# Designing a minibinder against cytokinin riboside 5'-monophosphate phosphoribohydrolase

The target is a bacterial cytokinin riboside 5'-monophosphate phosphoribohydrolase.

Target sequence: MFGSARVREDHPAYAAARETARRFAEAGWSVVTGGGPGCMEAANRGAKEGGGTSVGFNIDLPHEQYANPYLDISLTFEHFYARKVMFVKAAEAFVIFPGGFGTLDEMFEALTLIQTGKIVDFPVVLFDTGYWSDLLAWIREQALAEEMVSPDDLELLYPTDDPAEAVEIVIARHEARTRESPAAPAKGDAQ

Starting minibinder: GEVIKVRITIKGGNFNIEDVLKELDGYVTFDDDDDDDDLTVVFDDVDDVVAFIKKLLRRFVFVV

Predicted complex (target, then binder):
Amino acid sequence: MFGSARVREDHPAYAAARETARRFAEAGWSVVTGGGPGCMEAANRGAKEGGGTSVGFNIDLPHEQYANPYLDISLTFEHFYARKVMFVKAAEAFVIFPGGFGTLDEMFEALTLIQTGKIVDFPVVLFDTGYWSDLLAWIREQALAEEMVSPDDLELLYPTDDPAEAVEIVIARHEARTRESPAAPAKGDAQ
Amino acid sequence: GEVIKVRITIKGGNFNIEDVLKELDGYVTFDDDDDDDDLTVVFDDVDDVVAFIKKLLRRFVFVV
Repeated sequence: MFGSARVREDHPAYAAARETARRFAEAGWSVVTGGGPGCMEAANRGAKEGGGTSVGFNIDLPHEQYANPYLDISLTFEHFYARKVMFVKAAEAFVIFPGGFGTLDEMFEALTLIQTGKIVDFPVVLFDTGYWSDLLAWIREQALAEEMVSPDDLELLYPTDDPAEAVEIVIARHEARTRESPAAPAKGDAQ
Repeated sequence: GEVIKVRITIKGGNFNIEDVLKELDGYVTFDDDDDDDDLTVVFDDVDDVVAFIKKLLRRFVFVV
């Protein structure tokens, strides 16, 4: 187990993921994770506590994998690329808690697809500003300063320490999208 | 493209096997003889999986 999977029940990130997911569920949103322990378990737990649908998207690996006990339904994909595409094409937003390389991989894949126009208006919430601040500073001081990314690319990210704000950002972006294009395909419909 | 194999496991909540099967009409499915809550589904491509997930879950957020 690596990254957010190492977070235990007494860690502040566990409580934050649980409360954030509960608020999403109370607002009528389903919550999807990778189905594992740590913050993923906390989010799936919070979704059930909020009366919502709790989902895990797993990869079929040769090793046994832990599935947390808070899933209503689990989808196990044979290939990594199928699971990655599902997150980006099917989800309305990412909410990202402190984690390791797997978490960063998901974050940067979403950002690349947003930057290249493959998906549009896709909020990426970074929970725990203290955890993310050095990475964001590096992006600003190096990648932005060297013009490897644009100022508009940095507007894709929403850092916060407040579960209620995380939910408000996602719902507000979804409602704006629905108002502007009520018959349009959902976010993530790119070639 | 390549076919996409997905194993679907129903553990609780508001889902039951009938609701899932209704959304899978027209796809190849395999039932696990020892576990009535597991289905393996073969989709023609990833876009069919996306359509299925959107019908099943509607609005969702991915928490990483």

All structures here are computer models, and every effect on binding is predicted from them rather than measured.

## The second helix and first strand

What happens when the binder's valine 49 changes to glutamine and leucine 57 to glycine?

Result: Predicted binding is reduced. Gln49 keeps its contact with the target's Met86 and adds Phe77, but Gly57 gives up leucine's contact with target Val55 and a backbone hydrogen bond to Ser30. Losing that side chain may be the cost, though glutamine's polar tip is also a questionable match for greasy neighbours.

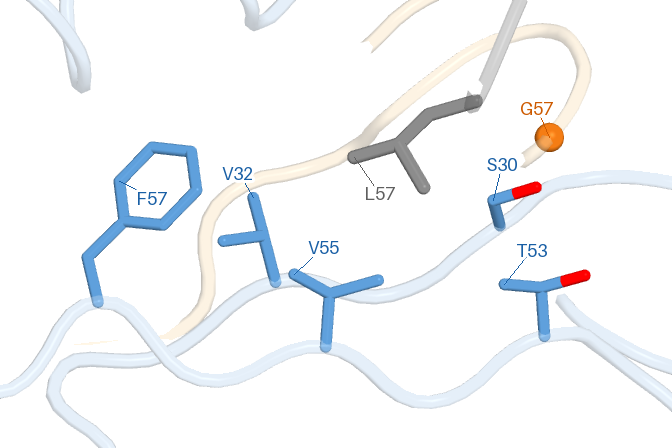
Leucine 57 to glycine near target Ser30, Thr53 and Val55, with the old side chain in gray, the new in orange and target residues in blue. Only one of the repeated predictions is pictured each time, with dashes for its possible hydrogen bonds; the text counts only contacts that most of the models share.

How does the binder fare with valine 6 to glutamine and arginine 7 to asparagine?

Result: Predicted affinity is far lower. Val6 rests against the target's Leu75 and Phe77, while Arg7 forms a salt bridge with Asp60 and pairs its backbone with Thr76. Gln6 finds no lasting partner and Asn7 only grazes Thr76, so hydrophobic contact, charge pairing and strand pairing disappear together.

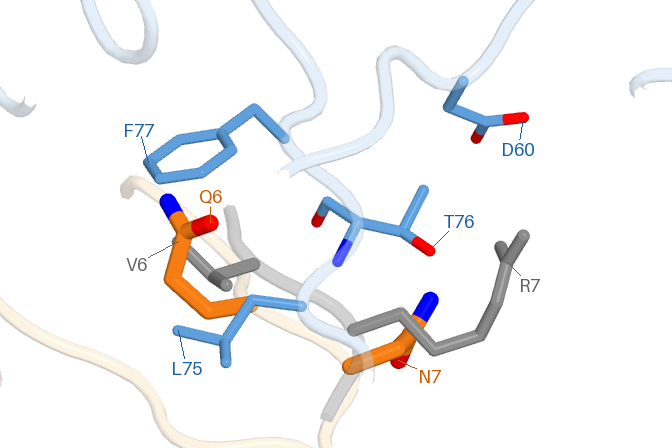
Valine 6 to glutamine and arginine 7 to asparagine, with target Asp60, Leu75, Thr76 and Phe77.

## The contact loops and last strand

What follows from changing the binder's glycine 12 to leucine and phenylalanine 62 to tyrosine?

Result: Predicted binding is essentially unchanged. Leu12 trades a backbone hydrogen bond with the target's Asp72 for contact with Ile73. Tyr62 keeps phenylalanine's neighbours and adds a hydrogen bond to target Glu106, without a net gain for the pair.

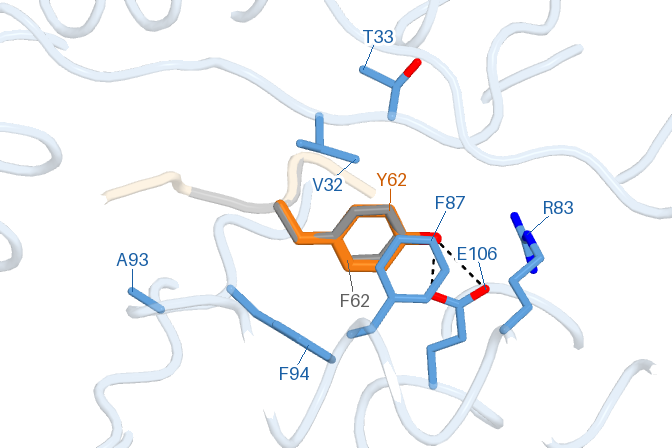
Phenylalanine 62 to tyrosine among target Val32, Phe87, Phe94 and Glu106.

What about glycine 13 to tyrosine and arginine 59 to threonine, both in binder loops?

Result: The pair is predicted to be tolerated. Tyr13 loses glycine's hydrogen bond to the target's Asp72. Thr59 gives up arginine's contacts with target Gly28 and His174 but still touches Trp29 and pairs with the Ser30 backbone, suggesting that the long, charged side chain is dispensable.

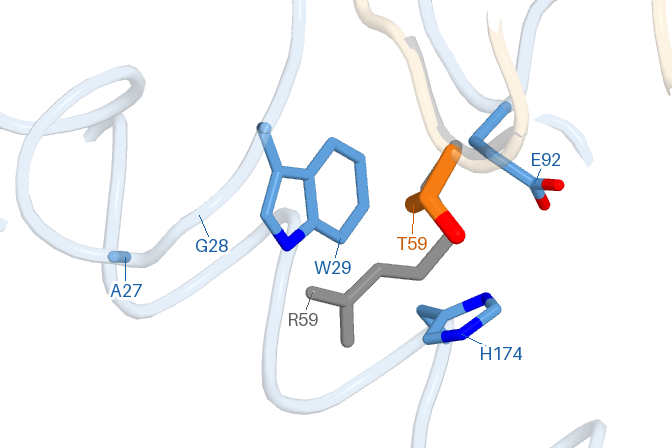
Arginine 59 to threonine beside target Gly28, Trp29, Glu92 and His174.

## Hydrophobic contacts on both strands

How does the binder respond to valine 6 to leucine and lysine 54 to glutamate?

Result: This variant comes out level in the prediction. Leu6 meets the target's Leu75 and Phe77 just as valine does, so either hydrophobic residue seems to fit. Position 54 exchanges contact with target Ala90 for a salt bridge to Lys187.

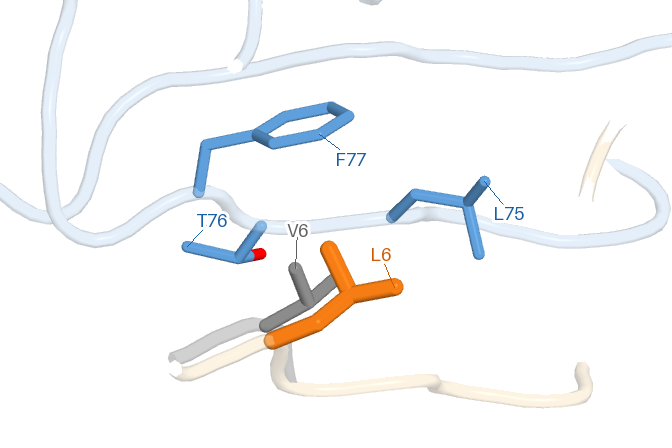
Valine 6 to leucine against target Leu75, Thr76 and Phe77.

What do phenylalanine 60 to leucine and valine 61 to isoleucine do in the binder's last strand?

Result: The variant is expected to be a stronger binder, and it becomes the incumbent. Leu60 touches less of the target than phenylalanine but preserves backbone pairing with Glu92. Ile61 keeps valine's contacts with target Phe24, Val31, Ala93 and Val95, and extends to Phe94 and Val170. Its extra carbon plausibly fills this hydrophobic pocket better, although the two changes cannot be judged separately.

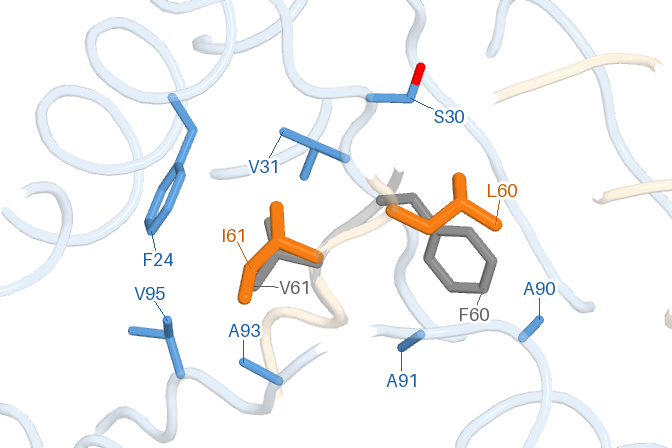
Phenylalanine 60 to leucine and valine 61 to isoleucine, with target Phe24, Val31, Ala90 and Val95.

What happens when the binder's phenylalanine 62 becomes arginine and valine 63 becomes asparagine?

Result: The changes are predicted to be severely damaging. In the incumbent, Phe62 lies among the target's Val32, Phe87 and Phe94, and Val63 meets Val31, Ala43 and Phe97. Neither replacement holds a contact, and the binder shifts position. Burying charged and polar groups in such oily surroundings is probably too costly.

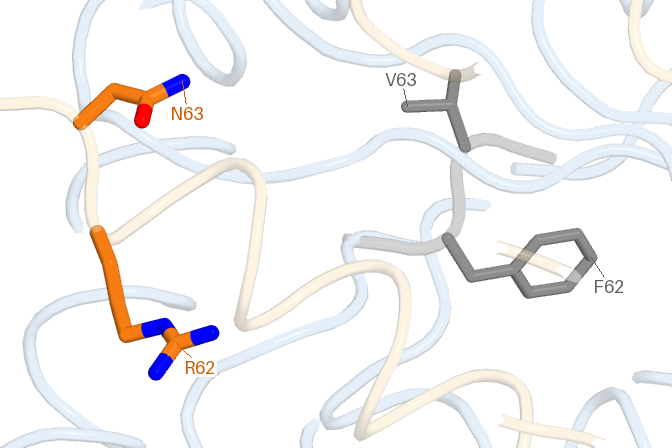
Phenylalanine 62 to arginine and valine 63 to asparagine, with the old binder overlaid on the new pose and no target residue near enough to draw.

Where do phenylalanine 15 to tyrosine and valine 63 to glutamine leave the binder?

Result: It comes out behind in the prediction. Tyr15 retains the target's Thr53 and Ile73 as neighbours. Gln63 reaches further than valine, touching target Thr20 and Ala21 and hydrogen bonding to the Ala17 backbone. That bond may not repay the burial of an amide, and nearby the binder's Ile61 and Val64 lose touch with target Phe94 and Thr103, respectively.

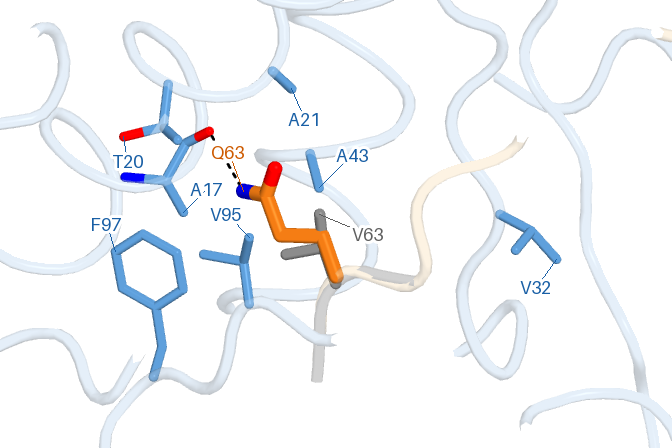
Valine 63 to glutamine among target Ala17, Thr20, Ala21, Ala43 and Phe97.

## Around the end of the second helix

How do the binder changes lysine 54 to methionine and leucine 56 to isoleucine play out?

Result: Predicted affinity stays about the same. Met54 lacks lysine's hydrogen bond to the backbone of target Lys89 and only brushes Ala90. Position 56 hardly reaches target Ile73 with either side chain. Both positions appear peripheral.

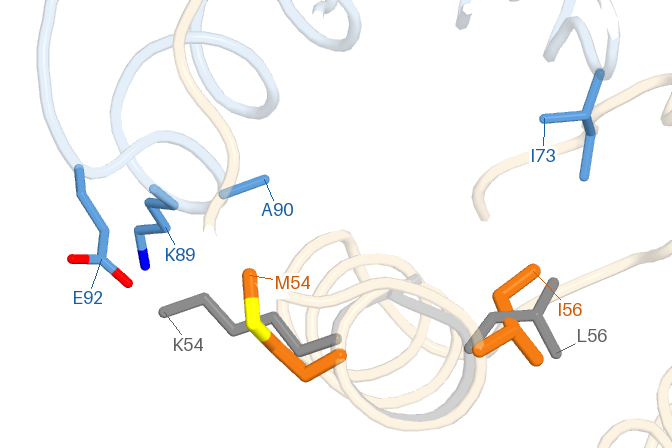
Lysine 54 to methionine and leucine 56 to isoleucine, near target Ile73, Lys89 and Ala90.

What comes of changing the binder's glycine 12 to tryptophan and leucine 57 to valine?

Result: Both together are predicted to be tolerated. Trp12 drops glycine's backbone bond to the target's Asp72 and settles against nothing. Val57 loses target Val55 but keeps Thr53, so a small hydrophobic side chain seems sufficient here.

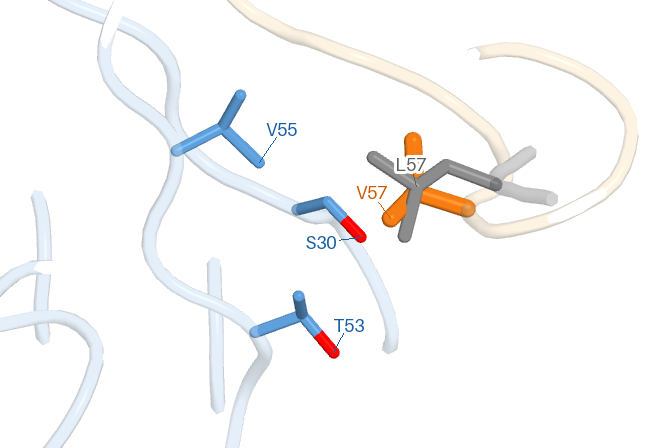
Leucine 57 to valine beside target Ser30, Thr53 and Val55.

## The last strand and its neighbours

What is the effect of phenylalanine 62 to valine and valine 64 to isoleucine at the binder's tip?

Result: Predicted binding is improved, and this variant takes over as the incumbent. Val62 keeps the target's Val32, Phe87 and Phe94, adds Ala91 and releases Thr33 and Glu106. Ile64 retains target Thr103 and trades Ile96 for Phe94 and Glu106, while backbone pairing survives at both positions. Shrinking one side chain may make room for the other, and both new residues are beta-branched, a shape that suits strands.

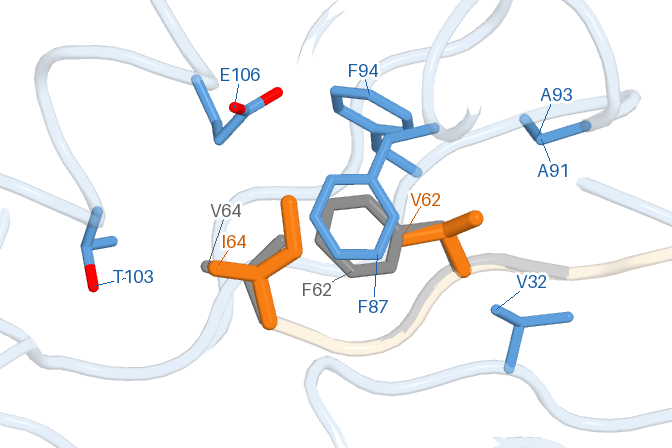
Phenylalanine 62 to valine and valine 64 to isoleucine, with target Val32, Phe87, Phe94, Thr103 and Glu106.

What if the binder's isoleucine 10 changes to alanine and leucine 60 to arginine?

Result: Predicted binding is about unchanged. Ala10 loses contact with the target's Ile73. Position 60 leaves target Val32 and Ala90 for Trp29 and His174, and its backbone pairs with Ser30 instead of Glu92. Trp29 and Ser30 are the incumbent's partners for Arg59, suggesting that the strand slides to keep the new charge out of the hydrophobic site.

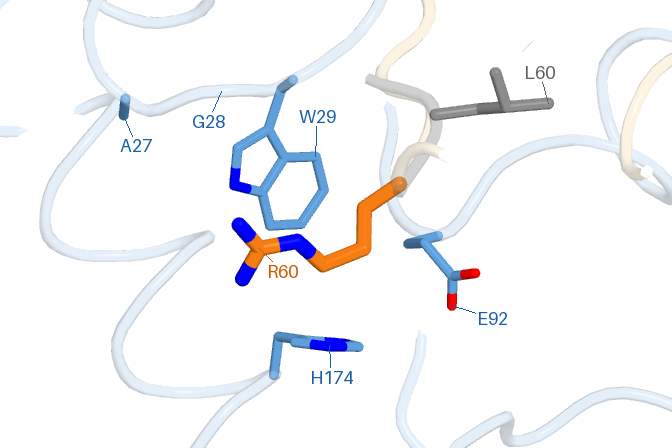
Leucine 60 to arginine near target Trp29, Glu92 and His174, with the old binder overlaid on the new pose.

## The helix face and the start of the last strand

How does the binder do with phenylalanine 15 to tyrosine and valine 46 to serine?

Result: It is expected to be a weaker binder. Tyr15 again keeps the target's Thr53 and Ile73. Ser46 gains a hydrogen bond to target Lys89 but abandons valine's contacts with Ala82, Val85 and Met86. That loss is the likelier cause, though tyrosine also appears in an earlier variant with reduced predicted binding and cannot be cleared.

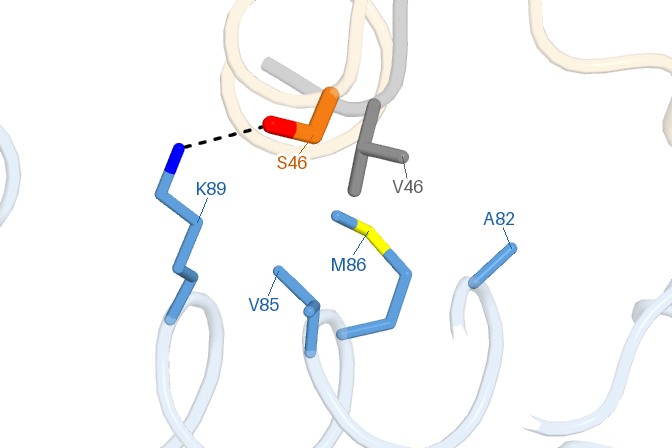
Valine 46 to serine facing target Ala82, Val85, Met86 and Lys89.

What does isoleucine 53 to leucine, paired with leucine 60 to arginine, do to the binder?

Result: The prediction puts it level with the incumbent. Leu53 settles against the target's Phe57, which isoleucine only skims. Arg60 again moves to target Trp29 and Ser30, displacing the binder's Arg59, and now hydrogen bonds to His174.

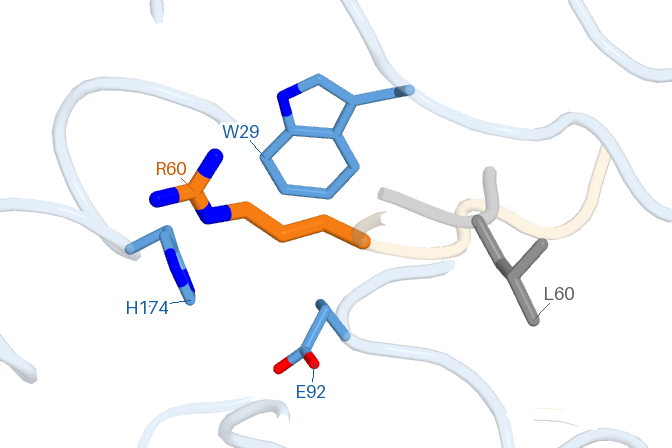
Leucine 60 to arginine with target Trp29, Glu92 and His174, the old binder superimposed on the new pose.

And if the binder's isoleucine 53 becomes arginine and leucine 57 becomes glutamine?

Result: The variant falls far behind in the prediction. No reliable binding arrangement emerges, so the new contacts are unknown. Ile53 lies close to the target's Phe57, Leu75 and Met86, and Leu57 touches Thr53. Even lightly contacted, this largely hydrophobic surface is probably a poor home for charged or polar groups.

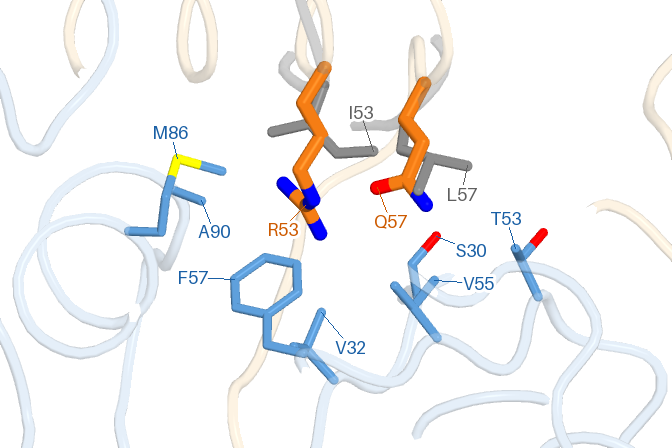
Isoleucine 53 to arginine and leucine 57 to glutamine, with target Thr53, Val55, Phe57 and Met86.

What follows from arginine 59 to proline and leucine 60 to tyrosine in the binder?

Result: Predicted affinity is lower. Pro59 loses the target's Trp29 and Ser30, which Tyr60 takes up, and the binder's Ile61 loses target Phe24. The Arg60 variants rearrange similarly without a predicted penalty, so the shift alone is an unlikely explanation. Proline's rigid backbone and missing amide hydrogen may contribute, as may tyrosine's ring.

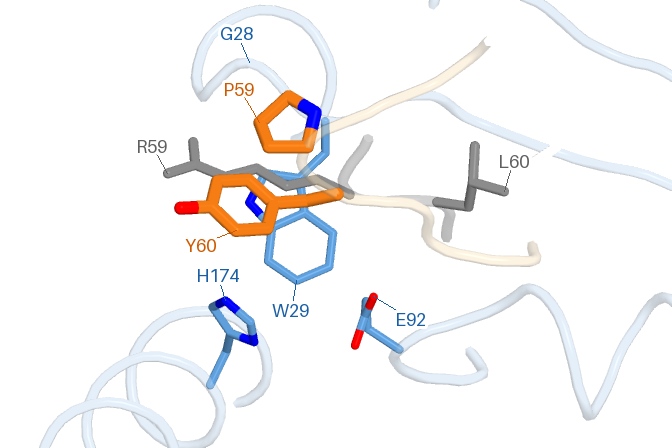
Arginine 59 to proline and leucine 60 to tyrosine near target Trp29, Glu92 and His174, with the old binder overlaid on the new pose.

## The first strand and the pocket at position 61

How does the binder take valine 6 to glutamate and isoleucine 61 to threonine?

Result: The pair is predicted to be highly damaging. The binder cannot be placed with any certainty, leaving only the old contacts to reason from. Glutamate would put a charge against the target's Leu75 and Phe77, and threonine a smaller, polar group in the pocket lined by Phe24, Val31 and Val95.

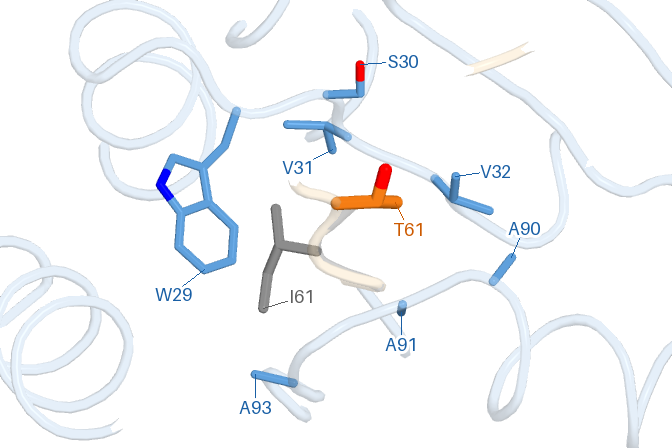
Isoleucine 61 to threonine, with target Trp29, Val31, Val32 and Ala93.

What happens with the binder changes isoleucine 8 to lysine and isoleucine 61 to tryptophan?

Result: Predicted binding is sharply reduced. Lys8 loses isoleucine's hold on the target's Ile73 and Leu75, and the binder repositions. Trp61 leaves the pocket at target Phe24 for Val32, Phe57 and Ala90, roughly where position 60 normally sits. The ring may be too large for the pocket, though lysine could share the blame.

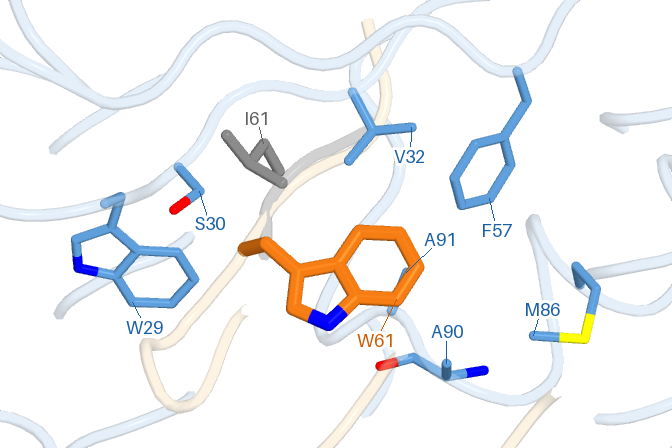
Isoleucine 61 to tryptophan near target Val32, Phe57, Ala90 and Ala91.

## What this target wants from a binder

The best design carries phenylalanine 60 to leucine, valine 61 to isoleucine, phenylalanine 62 to valine and valine 64 to isoleucine. Its interface is modelled with confidence, and its predicted affinity is higher than that of the start.

Final sequence: GEVIKVRITIKGGNFNIEDVLKELDGYVTFDDDDDDDDLTVVFDDVDDVVAFIKKLLRRLIVVI

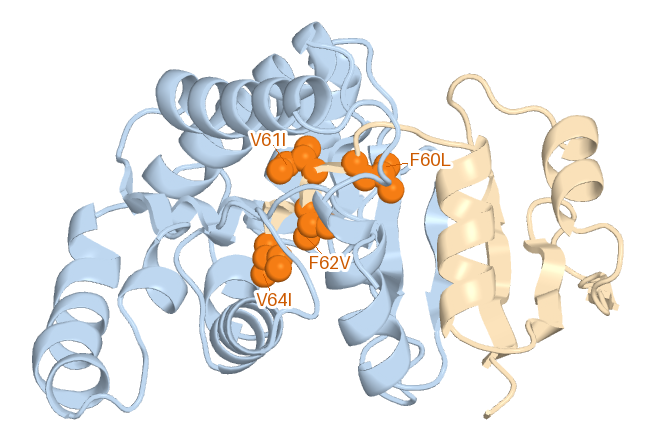
The final complex, with the target in pale blue, the binder in pale orange and side chains that differ from the start as orange spheres.

The predictions favor a last strand that pairs with the target's backbone on both sides, along Ser30 to Val32 and Glu92 to Phe97. Binder positions 60 to 64 do best with medium-sized aliphatic side chains: leucine, isoleucine, valine, valine and isoleucine.

They also favor hydrophobic residues at binder positions 6 and 8 against target Ile73, Leu75 and Phe77, with Arg7 kept for its salt bridge to Asp60. Around the binder's helix, positions 46, 53 and 57 are best left nonpolar. Binder positions 12, 13, 54 and 56 look flexible, and 60 accepts arginine, apparently by shifting the strand.

The predictions argue against polar or charged residues at binder positions 6, 8, 46, 53 and 61 to 63, as well as tryptophan at 61, glycine at 57 and proline at 59. Each was tried alongside another change, so these warnings are inferences. Throughout, a well-fitted hydrophobic side chain looks more valuable than an added hydrogen bond.